Client: An exposed glutamate on a target loop touches three residues of my starting nanobody. The target is a surface-adhesin E family protein from Pseudoduganella, possibly a single domain.

Target: MRALSSALLLAVSATALPAAHAAEWTRVGRGANPEVYVDLASIKEENNGRSAWVMRNFRKEQTAPDGKPYRSMRVQHLYACQDHTATLQAQAFYPDAMGKGEAIGNFKYEQYDAEKIAAGSAMDSVSRRVCRKKLRKVRR

Starting nanobody: QVQLQESGGGLVQAGGSLRLSCAASGSITSSYIITWYRQAPGKQREWVATMIPGGRTFYASSVEGRFTLSRDNAKNTVYLQMNSLKPEDTAVYYCNLNRLIDEYWGQGTQVTVSS

Modelled complex:
């Protein structure tokens, strides 16, 4: 008498991903190539400043560090609002405008020195927007 | 503000070497993405090499193994060492520094490789 083992049926459940919070991209400065946006929803208090994501949105194809084409880039910095410095933390490169599509390159940067933000620079406009954002305090 | 000035270009025989320099008027920090581009007459600007923060490098397939990026932060200078040069390397070479939302271009230096 031969007994055949039943095949294990793997049920793959499609889990509905929760709706991600949309980035709150707000234009900073008057530059048009690239346009610069700050994600206001990304601003977080840190021990020594505020972190935020900024996007550069290009009208023309750009070359990523590995030679691949991209249209937009997100960059994360830690902004030391008292010292008026910024520390690079991460970059992500996107094939489509406005950070759309799957990233074609992601780079994290550790142990970078804080750098002074030059007055009147595009970075200065970004840092002022990040550092002036009112963050909600916990209320009773 | 940062101003860039390339130098070290010139006329060289095929198989020869040149070292391009890109001197910055302000402090170059490790947070810059450093890129070399080149543009031959009548052609579109072409990516050559990149150094990202942290020092990792990337090269176009046409120059990999022959060209080497480096930097000297104390001198505020970026170098492109070009070995085994070929006539098709003839172009104006441009240095680019990119940080955050700041980007700076040099004026370019001519490299001519004779056969």
């Amino acid at each position: 008498m031969r007994a055949l083992s039943s095949a294990l049926l793997l049920a793959v459940s499609a889990t509905a991903l929760p709706a991600a919070h949309a980035a709150e991209w707000t234009r900073v400065g008057r530059g048009a190539n690239p346009e610069v946006y700050v994600d206001l929803a990304s601003i977080k208090e840190e021990n020594n400043g505020r972190s935020a994501w900024v996007m550069r949105n290009f009208r023309k194809e750009q070359t990523a560090p590995d030679g691949k084409p991209y249209r937009s880039m997100r960059v994360q910095h830690l902004y030391a609002c008292q010292d008026h410095t910024a520390t690079l933390q991460a970059q992500a490169f996107y094939p489509d405008a406005m950070g759309k599509g799957e990233a074609i390159g992601n780079f994290k940067y550790e142990q970078y020195d804080a750098e002074k933000i030059a007055a009147g620079s595009a970075m200065d406009s970004v840092s002022r927007r990040v550092c002036r954002k009112k963050l909600r305090k916990v209320r009773r | 503000q940062v101003q860039l000035q390339e130098s070290g270009g010139g006329l060289v025989q095929a198989g020869g070497s040149l070292r391009l320099s890109c001197a910055a008027s302000g402090s170059i920090t490790s947070s810059y993405i450093i890129t070399w581009y080149r543009q031959a007459p009548g052609k579109q600007r072409e990516w050559v090499a990149t150094m990202i923060p942290g020092g990792r490098t990337f090269y176009a397939s046409s120059v990999e193994g022959r060209f080497t990026l480096s930097r000297d932060n104390a001198k505020n200078t970026v170098y492109l060492q070009m070995n085994s040069l070929k006539p098709e390397d003839t172009a104006v070479y441009y240095c680019n520094l990119n940080r955050l939302i700041d980007e700076y271009w040099g004026q370019g230096t001519q490299v001519t490789v004779s056969s």

Consultant: That glutamate is E115, numbering each chain sequentially. Every structure and outcome we discuss is a computational prediction rather than a measurement. Each round's swaps are made in the nanobody and compared with the template, the best design so far.

Client: Does I101E make it a weaker binder?

Consultant: No, predicted binding is equivalent, and the template stays. In CDR3, I101 lies against target V36, R56, A122 and M123, while glutamate keeps only A122. The contacts don't explain why that loss is tolerated.

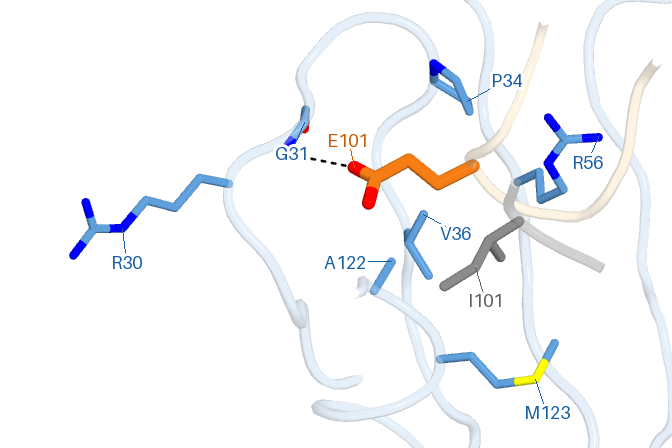
I101E near target V36, R56, A122 and M123, with the old side chain gray, the new one orange and the target blue. In every panel, a dashed line is a polar contact in that particular model; the text goes by what most predictions agree on, which may be fewer bonds.

Client: If I drop N98R from the panel, do I miss a better binder?

Consultant: Yes, it is predicted to bind better and becomes the template. This CDR3 position trades a hydrogen bond to target R56 for one to target Y70. Binder S31, R99 and L100 also gain contacts, which may outweigh placing two positive charges close together.

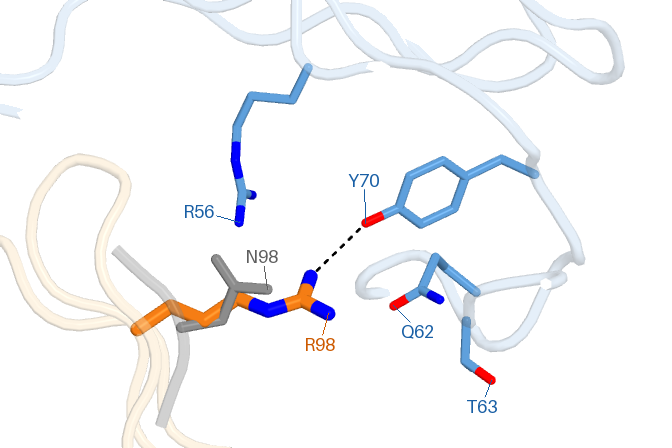
N98R with target R56, Q62, T63 and Y70.

Client: Is binding gained or reduced with P53L/D102L?

Consultant: Sharply reduced, the predictions say. P53 in CDR2 rests on target L88, Y109 and Y112, while D102 in CDR3 grazes target S121, A122 and M123. The variant has no reliable pose, and neither swap can be singled out.

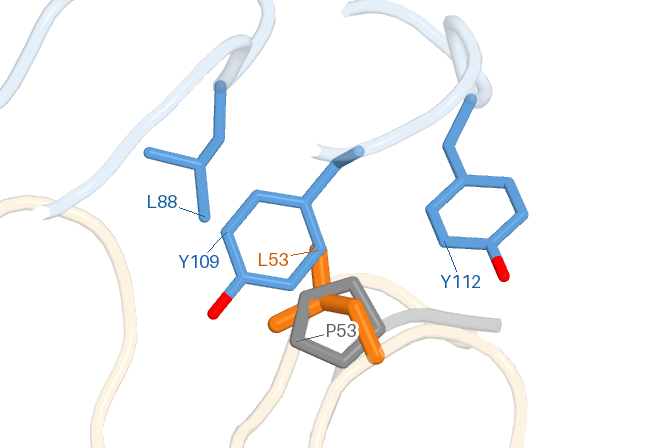
P53L with target L88, Y109 and Y112.

Client: Does S30G/F58M weaken or strengthen binding?

Consultant: It greatly weakens predicted binding. In CDR1, G30 gains a backbone hydrogen bond to target Y112, which serine only brushes. In CDR2, M58 keeps target P65 and D66 but loses F107. Losing that ring-to-ring contact may matter, though the swaps come together.

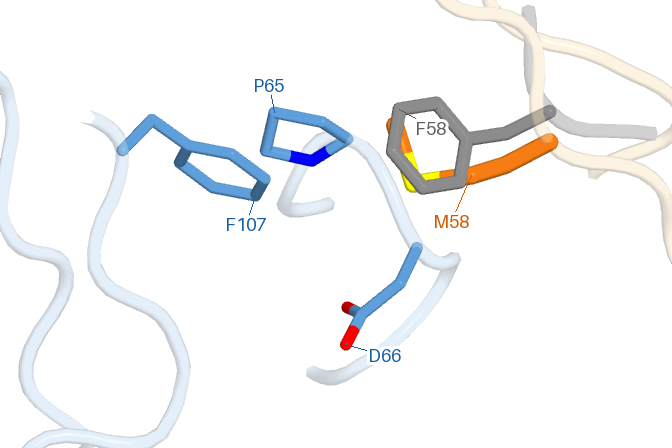
F58M with target P65, D66 and F107.

Client: What consequence does F58W have?

Consultant: Modelled binding becomes much weaker. F58's contacts with target P65, D66 and F107 give way to no dependable pose. Perhaps the larger ring fits poorly in this template.

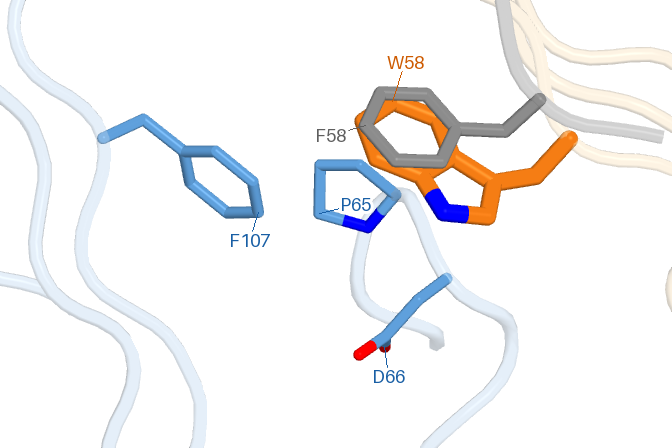
F58W with target P65, D66 and F107.

Client: If the template acquires S30A/I33N, which way does binding move?

Consultant: Downward, by prediction. Both CDR1 positions touch the target only lightly, before and after, with residue 33 moving from target L88 and Y109 toward P65 and F93. Binder S31, R99 and L100 lose the contacts gained with N98R, so the cost may be indirect.

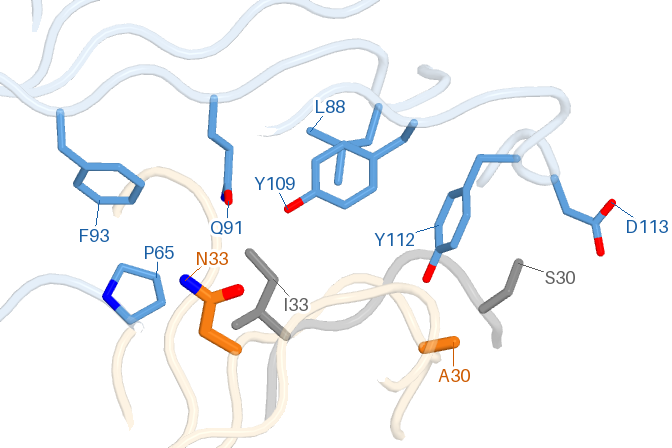
S30A/I33N with target P65, L88, Q91, F93, Y109 and Y112.

Client: Might I33F make a weaker binder?

Consultant: Yes, it is predicted to be weaker. The ring settles against target P65, L88 and Q91, where isoleucine makes little contact. But CDR3 loses hydrogen bonds to target R56 and the K116 backbone, possibly offsetting that gain.

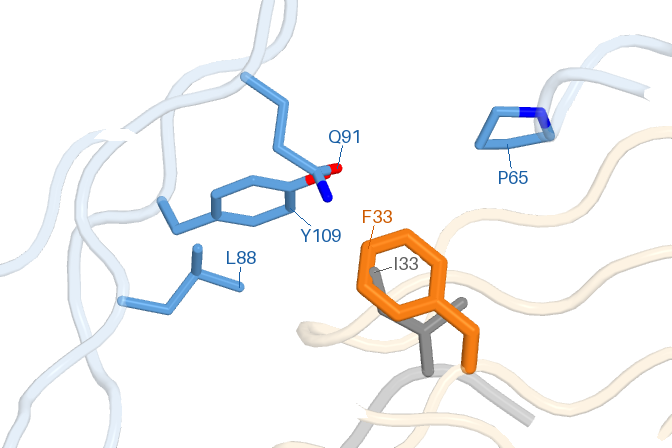
I33F with target P65, L88, Q91 and Y109.

Client: Would dropping S30F/L100I mean missing a better binder?

Consultant: No, expected binding declines. F30 now leans on target Y112. In CDR3, L100 spans target A86, E115 and M123, whereas isoleucine keeps only M123 and adds a backbone hydrogen bond to R56. The pose shifts, and either swap could be responsible.

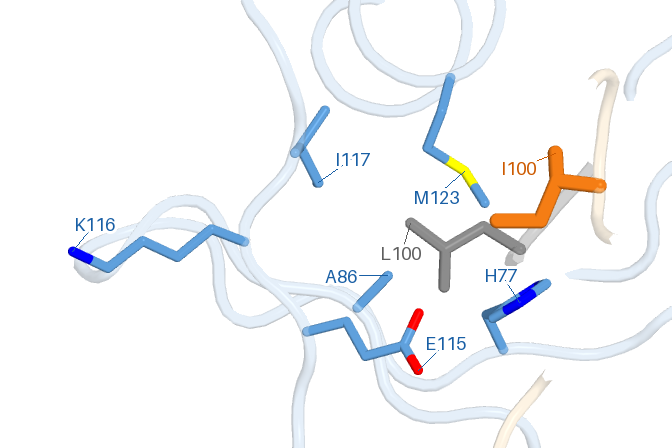
L100I with target H77, A86, E115, I117 and M123.

Client: Is binding gained or reduced with P53T/D102E?

Consultant: Heavily reduced, as computed. Threonine keeps proline's partners, target L88, Y109 and Y112, while E102 brushes only target S121, slipping from A122 and M123. Such small contact changes don't account for the drop.

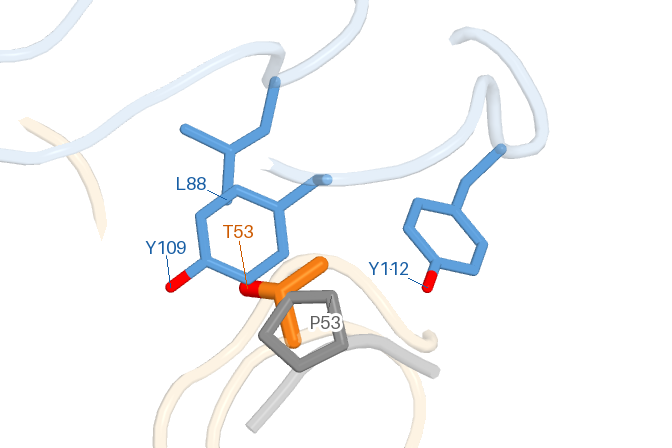
P53T with target L88, Y109 and Y112.

Client: Does F58S/I101D weaken or strengthen binding?

Consultant: It weakens predicted binding severely, leaving no trustworthy pose. It removes both the ring against target P65 and F107 and the hydrocarbon against target V36 and M123. Since I101E is tolerated, I suspect F58S more, but neither is isolated.

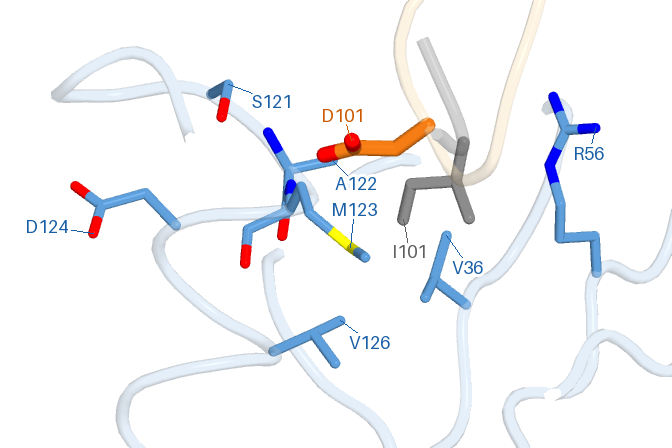
I101D, laid onto the earlier design's pose, with target V36, R56, A122 and M123.

Client: What does D102G do to binding?

Consultant: It makes predicted binding far weaker. Aspartate only skims target S121, A122 and M123, and glycine has no steady contact. Yet binder L100 moves from target A86 and E115 to V75 and H77, suggesting that aspartate helps position CDR3.

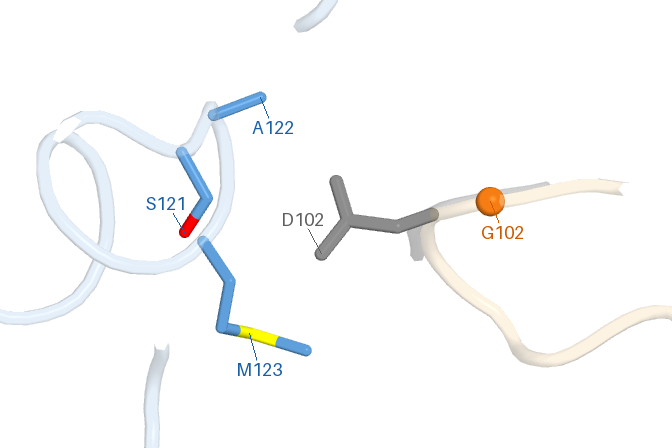
D102G with target S121, A122 and M123.

Client: Suppose the template acquires D102E alone. Where does binding go?

Consultant: Steeply downward, in the prediction. The charge stays, but the longer side chain only grazes target S121, and binder R99 loses its hydrogen bond to the target K116 backbone. Length apparently matters, and this swap could by itself explain the P53T/D102E result.

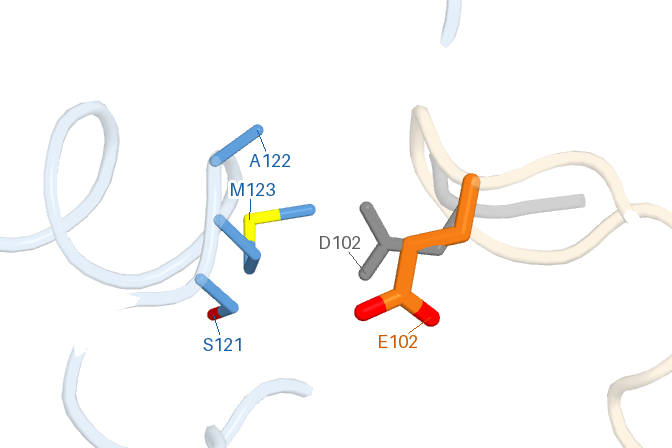
D102E with target S121, A122 and M123.

Client: I wonder whether P53W/F58R gives a weaker binder.

Consultant: Yes, far weaker by prediction, with no credible pose. It puts bulk where proline meets target Y109 and Y112, and charge where phenylalanine meets target P65 and F107. Either could disrupt those largely nonpolar contacts.

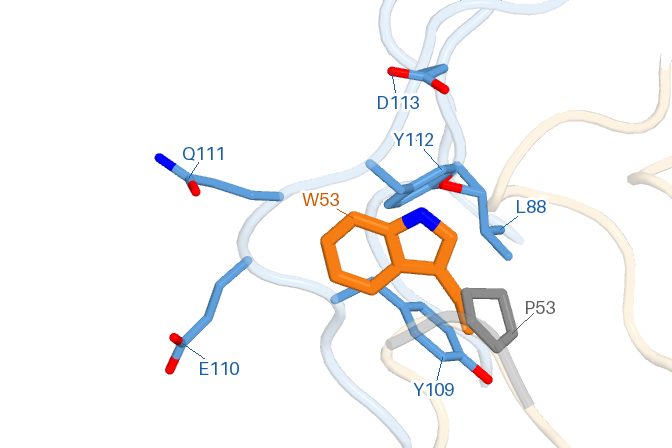
P53W, laid onto the earlier design's pose, with target L88, Y109 and Y112.

Client: If I leave out Y32W, do I miss a better binder?

Consultant: Yes, modelled binding improves, and it joins N98R in the template. In CDR1, tyrosine rests against target E115, whereas tryptophan hydrogen-bonds to it, presumably through its ring NH. That may outweigh binder P53 losing contact with target L88.

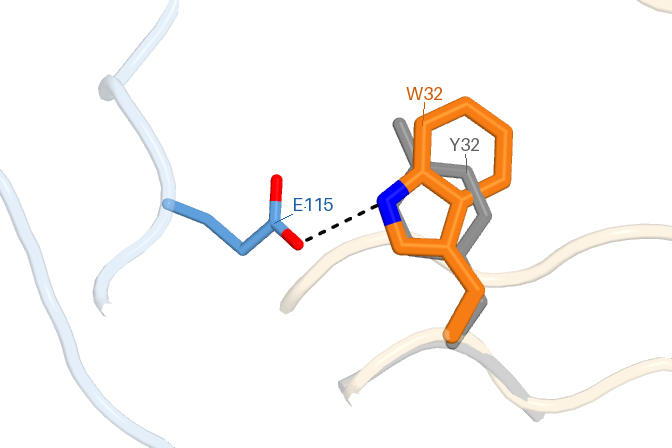
Y32W with target E115.

Client: Is binding gained or reduced with I33F/F58W?

Consultant: Gained, the predictions say, so both enter the template. F33 presses against target L88, Q91 and Y109, where isoleucine makes glancing contact at most. W58 keeps target P65, D66 and F107, and binder R98 gains a hydrogen bond to target Q91. Each swap hurts alone in the earlier template, so they may depend on each other, on W32, or on both.

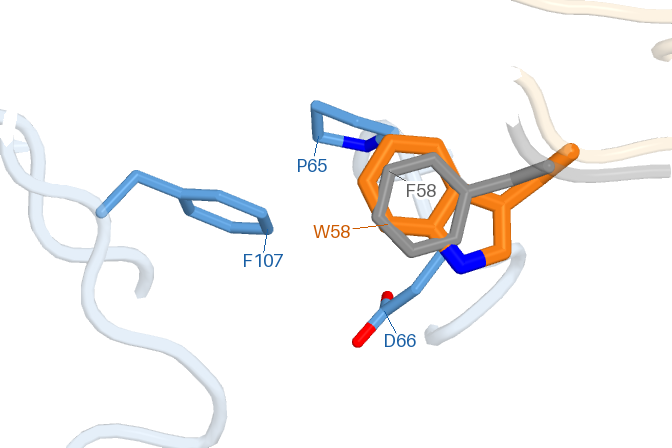
F58W with target P65, D66 and F107.

Client: Does L100R weaken or strengthen binding?

Consultant: It weakens expected binding greatly. Arginine forms a salt bridge with target E115 and several hydrogen bonds, but gives up leucine's contacts with target A86 and I117. The pose shifts, and binder W32 and R98 lose their hydrogen bonds. This largely nonpolar patch seems to suit leucine better.

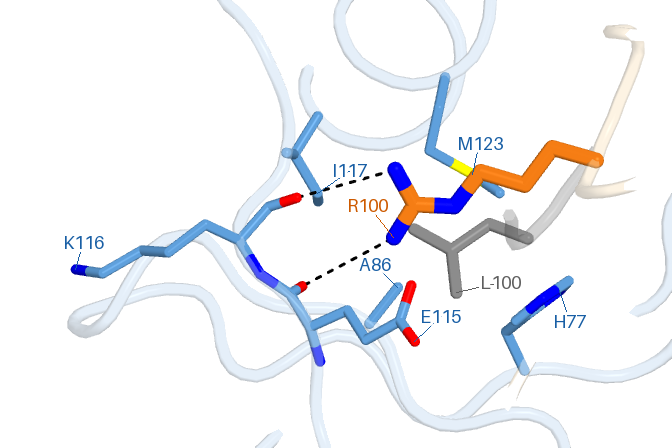
L100R with target A86, E115, K116, I117 and M123.

Client: What consequence does S31K have?

Consultant: Predicted binding becomes far weaker. In CDR1, serine hydrogen-bonds to the target D113 backbone and touches E115. Lysine lies against both and bonds to the A114 backbone instead, but binder W32 and R98 again lose their hydrogen bonds. The long side chain may unsettle the surrounding fit.

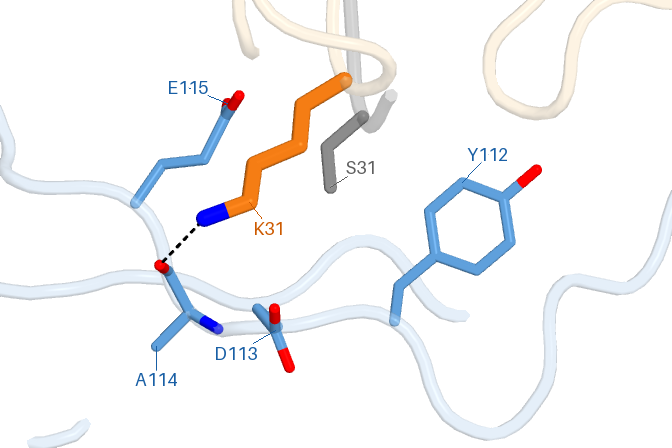
S31K with target Y112, D113, A114 and E115.

Client: Which design comes out best?

Consultant: The one carrying Y32W/I33F/F58W/N98R. It is predicted to bind far better than the start, with a confidently modelled interface.

Final nanobody: QVQLQESGGGLVQAGGSLRLSCAASGSITSSWFITWYRQAPGKQREWVATMIPGGRTWYASSVEGRFTLSRDNAKNTVYLQMNSLKPEDTAVYYCNLRRLIDEYWGQGTQVTVSS

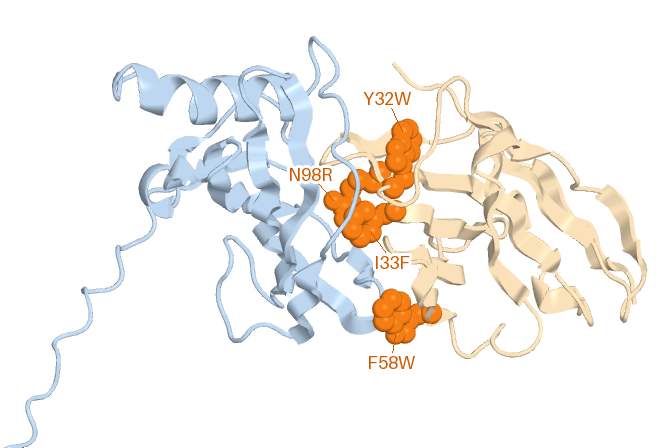
The whole final complex, target pale blue and binder pale orange, with side chains that differ from the start as orange spheres.

Client: So what does this target want from a binder?

Consultant: Around target E115, the predictions favor neutral hydrogen bonders: binder T29, W32 and a small S31 that reaches the D113 backbone. Along target P65, L88, F107, Y109 and Y112, they favor the nonpolar I52 and P53, with F33 and W58 introduced together alongside W32. Framework W47 covers target T63, D66 and G67.

In CDR3, they favor R98 reaching target Q91, L100 against A86, I117 and M123, and a short D102, which in the final model hydrogen-bonds to S121 and the A122 and M123 backbone. Binder E103 pairs with target R56, and position 101 tolerates glutamate in the starting design.

They argue against long positive side chains at 31 or 100, even beside target E115, and against lengthening or removing the side chain at 102. Variants that replace P53 or lose the aromatic ring at 58 also fare badly, though always with a second swap present.